The target is an Fe2OG dioxygenase domain-containing protein from Pseudomonadota.

Target sequence: MSTSSVQYSSTLTEETFDLIATALSQHGYIILENALPPKLVSNLLVTATEKVAEFKPAGIGRANQHQVNNVIRTDNILWLTTQNPVESAYLIEMDALREAMNKRLFMGLFDYEASFAHYPSGAFYKKHLDAFKGQTNRVLTTVFYLNENWQEEQGGNLVIYNTKNNSTLQVKPEAGTLVIFLSDEFPHEVKQATKDRYSIAGWFRINNSSLNRVDPAH

Starting binder: MSAAERQLEALERRVAERVRGYSDEEVEEFLRENRFVVRLASRRYGEDEEEALERLLRRYRREYRR

Nothing here was measured: every structure and every effect on binding is a model's prediction.

Compared with the starting binder, does A3Q+Q7L+F36L improve binding? Prediction: no, binding declines sharply. In the starting binder, A3 and Q7 on helix 1 only graze the target, while F36 on helix 3 rests against target D18, A21, T22 and R104. The variant has no reliable pose, and no single change can be blamed. The start remains the running best.

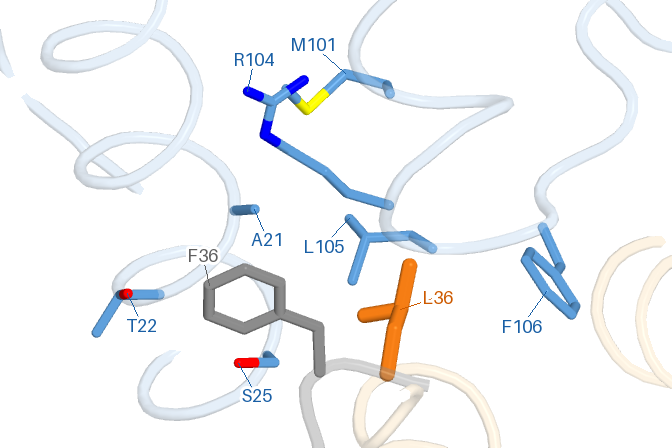
F36L near target A21, T22 and R104, overlaid on the earlier pose, with the old side chain gray, the new one orange and target residues blue. Dashes in these pictures mark polar contacts in a single prediction; the discussion ignores those that don't recur across predictions.

If A3Q+R6L+R44K were the only difference from the running best, would binding stay the same? Prediction: no, it would increase. On helix 1, the longer, polar Q3 hydrogen-bonds to the backbone of target T136, and L6 meets target L211 where arginine had no lasting contact. On helix 3, K44 preserves the salt bridges to target D184 and E185. Binder Q7 also gains a hydrogen bond to the backbone of target R138. All three changes carry forward, sharing the credit.

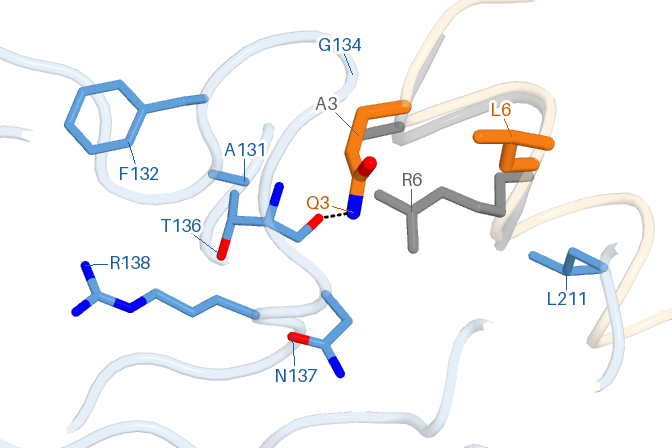
A3Q and R6L near target T136, R138 and L211.

Is the L40F variant going to bind worse? Prediction: yes, much worse. L40, on helix 3, lies against target S25 and L105, and phenylalanine there leaves no dependable pose. The ring may be hard to accommodate in this version of the binder. The change is dropped.

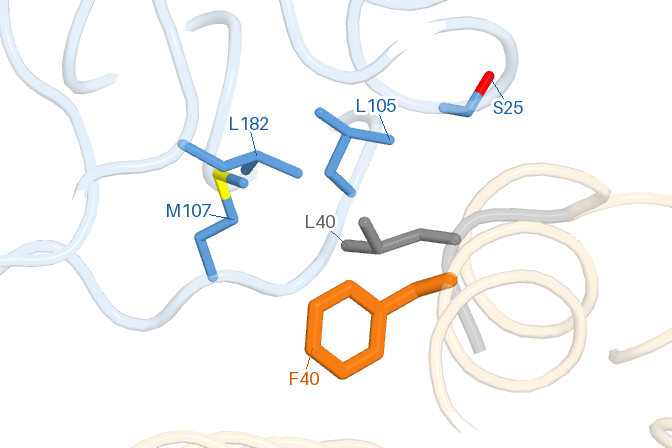
L40F near target S25, L105, M107 and L182, overlaid on the earlier pose.

Up, down or flat: how does A4P+N34A+R43K affect binding? Prediction: far down. Binder A4 and the loop residue N34 hardly reach the target, but R43 on helix 3 hydrogen-bonds to the backbone of target Q26 and H27 and forms a salt bridge with E185. Lysine keeps the charge with fewer hydrogen-bond donors, and proline could disturb helix 1. Either might explain why no clear pose emerges, and none of the changes is kept.

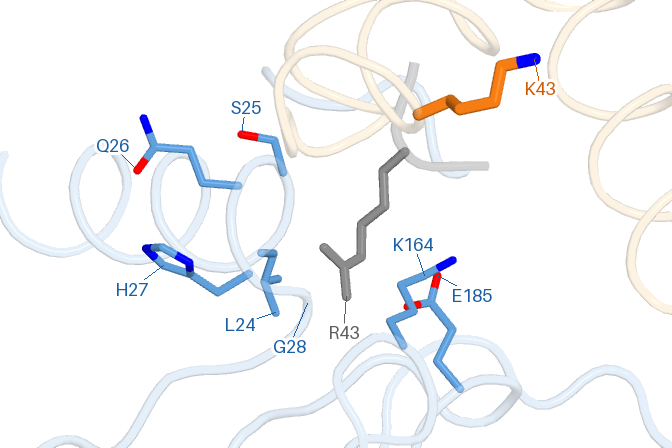
R43K near target Q26, H27 and E185, overlaid on the earlier pose.

Does R14I+V15Y+R18Y improve on the running best? Prediction: no, binding falls steeply. All three helix 1 positions touch target F106, and R14 also hydrogen-bonds to the backbone of F106 and M107. Isoleucine cannot make those bonds, and two tyrosines may crowd the target's ring. With no reliable pose, the causes cannot be separated. The variant is set aside.

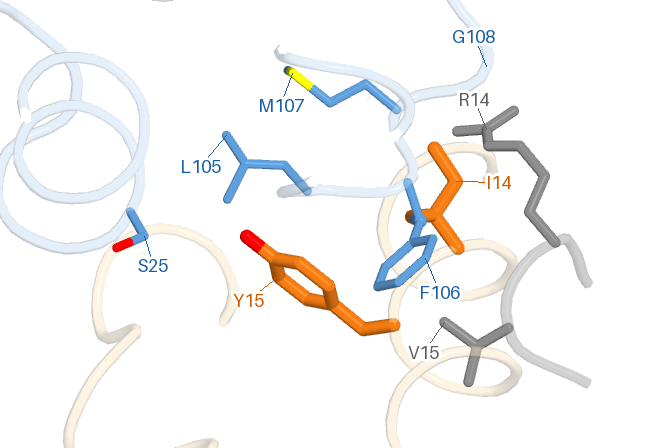
R14I and V15Y near target F106, M107 and G108.

With F36L as the only difference, would binding hold steady? Prediction: no, it would decrease greatly. Leucine offers less surface than the ring lying against target D18, A21, T22 and R104, and the binder no longer settles into a clear pose. In this background, helix 3 seems to need that bulk, so F36 stays.

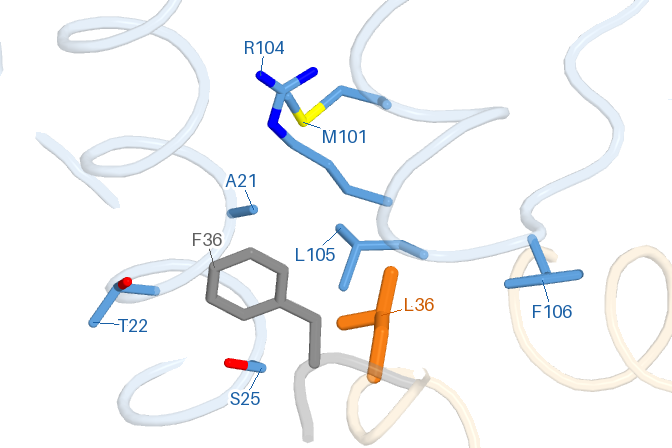
F36L near target A21, T22 and R104, overlaid on the earlier pose.

Will Q7L+R14E+L40F bind worse? Prediction: no, better. L7 trades a hydrogen bond to the backbone of target R138 for hydrophobic contact with V139. E14 gives up arginine's hydrogen bonds but still touches target F106. F40 reaches beyond target S25 and L105 to the nonpolar M107 and L182. Binder Q3 also gains contact with target V139 and D184, and L6 with I206. Since L40F alone fared badly, the helix 1 changes may let the binder sit in a way that suits the ring. All three carry forward.

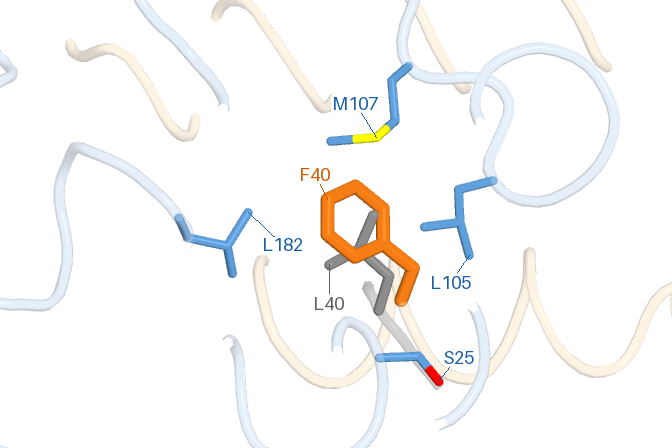
L40F among target S25, L105, M107 and L182.

Does Q3K send binding up, down or nowhere? Prediction: a long way down. Binder Q3 now hydrogen-bonds to the backbone of target R138 and lies against V139 and D184. Lysine leaves no trustworthy pose, despite the nearby acid, which suggests that this site suits a neutral amide better than a positive charge. Q3 stays.

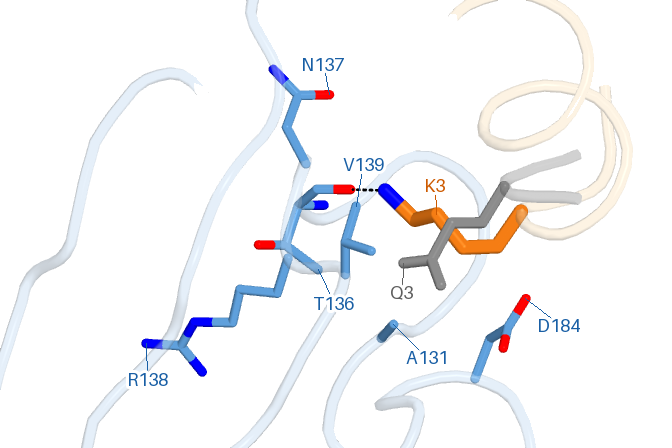
Q3K near target T136, R138, V139 and D184.

Next to the running best, does R18E bind more strongly? Prediction: no, far more weakly. Binder R18 rests on target F106, and glutamate leaves the pose uncertain. Arginine's long chain and flat, positive tip can suit an aromatic ring, whereas a short acid probably covers it poorly. R18 is retained.

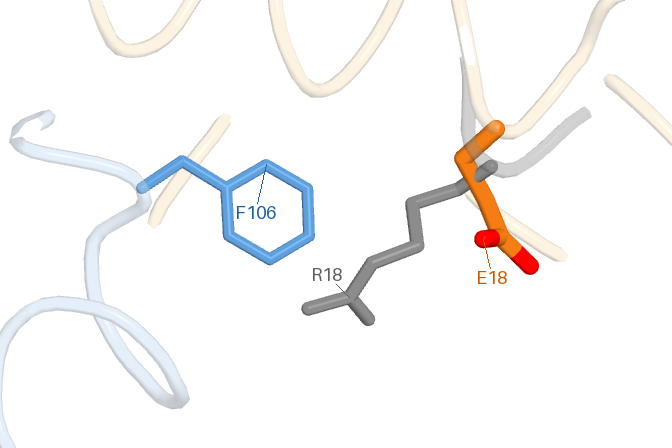
R18E beside target F106, overlaid on the earlier pose.

If F36L alone were applied to the present running best, would binding be unchanged? Prediction: no, it would increase. L36 keeps contact with target A21 and T22 while letting go of D18 and R104, which does not itself explain a gain. The same change was costly earlier, but the binder has since acquired L7, E14 and F40. Perhaps the ring at 40, one helical turn away, now supplies the bulk and fits better beside a smaller neighbour. F36L carries forward.

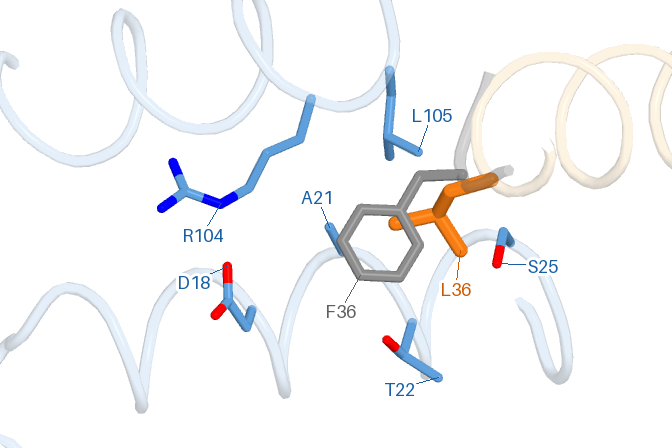
F36L near target D18, A21, T22 and R104.

Is L11V going to weaken binding? Prediction: yes, greatly. Valine on helix 1 still touches target F106, but binder F40 loses target L105 and M107. Binder Q3 shifts from target V139 toward A131 and T136, and A4 gains a backbone hydrogen bond to target D184. The shorter, branched side chain seems to reseat the binder at the expense of its hydrophobic packing. L11 stays.

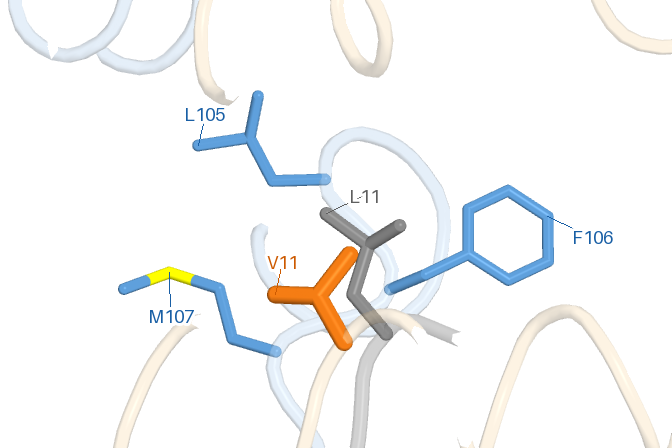
L11V near target L105, F106 and M107.

Up, down or flat for L7F? Prediction: sharply down. Both side chains contact target M107 and V139. Binder E14 gains target G108, while Q3 loses V139. These small shifts hardly account for so large a drop, though the rigid ring may fit less comfortably than leucine. L7 is retained.

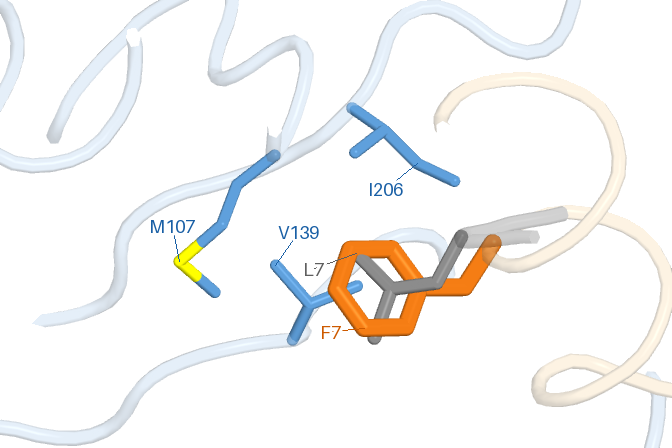
L7F near target M107, V139 and I206.

Does R39E improve binding over the running best? Prediction: yes, binding improves. This helix 3 position touches target S25 and Q26 with either charge. Elsewhere, binder Q3 hydrogen-bonds to the backbone of target T136 and L11 makes a backbone-to-backbone hydrogen bond with F106, while binder V37 loses target L105. With no new salt bridge in sight, the benefit may come from a subtle reseating of the binder. R39E carries forward.

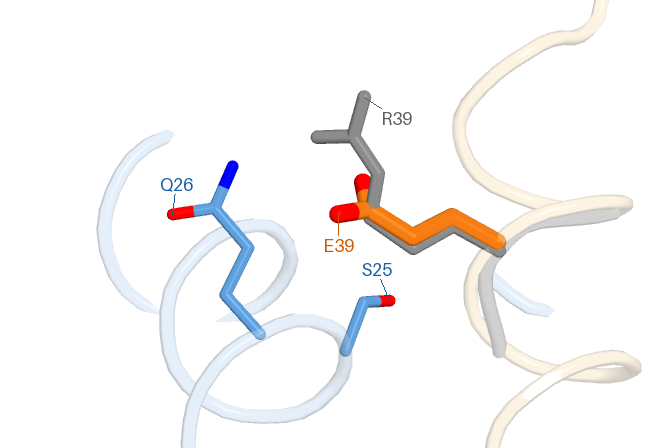
R39E beside target S25 and Q26.

If R18Y+E39D+F40L were the only difference, would binding stay level? Prediction: no, it would drop heavily. The changes replace the arginine on target F106, shorten the acid beside S25 and Q26, and remove the ring touching L105, M107 and L182. No convincing pose remains, and any of the three could be responsible. None is kept.

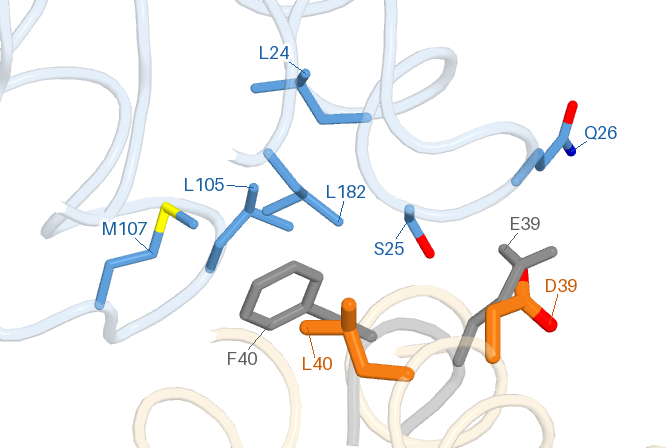
F40L and E39D near target S25, Q26, L105, M107 and L182.

Will E14W+E39S+K44V bind worse? Prediction: yes, by a wide margin. W14 spreads from target F106 onto N102 and G108, but S39 only brushes S25, and V44 cannot form the salt bridges to D184 and E185. The hydrogen bonds from binder Q3 to target T136 and from L11 to F106 also disappear. The polar losses plausibly outweigh the extra aromatic contact, and the variant is dropped.

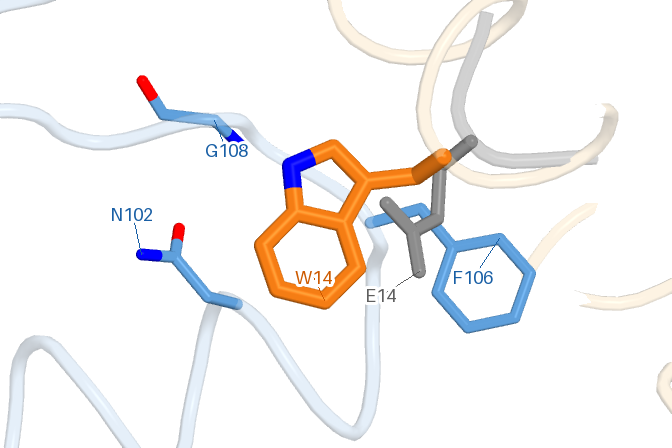
E14W near target N102, F106 and G108.

Which way does F40L move binding: up, down or flat? Prediction: far down. The binder adopts a different pose, in which L40 merely grazes target T163, leaving behind the S25, L105, M107 and L182 patch that the ring covered. Every variant with leucine at both 36 and 40 has fared badly, suggesting that helix 3 needs an aromatic anchor. F40 stays.

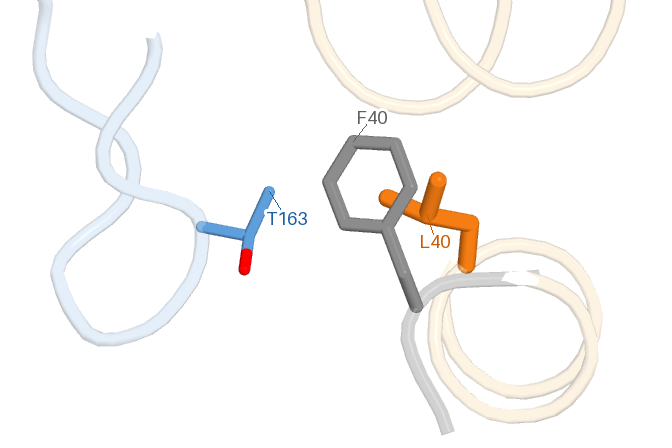
F40L near target T163, with the earlier binder overlaid on the new pose.

The best design overall is the starting binder with A3Q+R6L+Q7L+R14E+F36L+R39E+L40F+R44K. It has a confidently modelled interface and is predicted to bind far better than the start.

Final binder: MSQAELLLEALEREVAERVRGYSDEEVEEFLRENRLVVEFASRKYGEDEEEALERLLRRYRREYRR

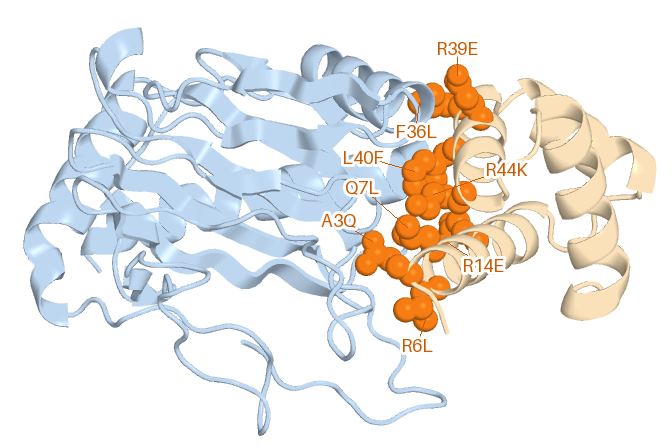
The whole final complex, with the target pale blue, the binder pale orange and side chains that differ from the start as orange spheres.

What does this target want from a binder? The predictions favor enclosing target F106 with binder L11, E14, V15, R18, F30 and V37, keeping leucine at 11 and arginine at 18. Along helix 1, they favor a neutral glutamine at 3 for the backbone of target T136 and R138, leucine at 6 for I206 and N208, and leucine at 7 for M107 and V139. On helix 3, the preferred arrangement is an aromatic F40 against target L105, M107 and L182, a smaller L36 against A21 and T22, and glutamate at 39 beside S25 and Q26. Positive side chains at 43 and 44 meet the target's acidic D184 and E185, with R43 also bonding to the backbone of Q26 and H27.

The predictions argue against lysine at 3, phenylalanine at 7, valine at 11, glutamate at 18, and leucine at both 36 and 40. Removing the charge at 44 is suspect too, though it was only tried alongside other changes. Context matters throughout: L40F and F36L each lower predicted binding in one background, yet both belong to the best design.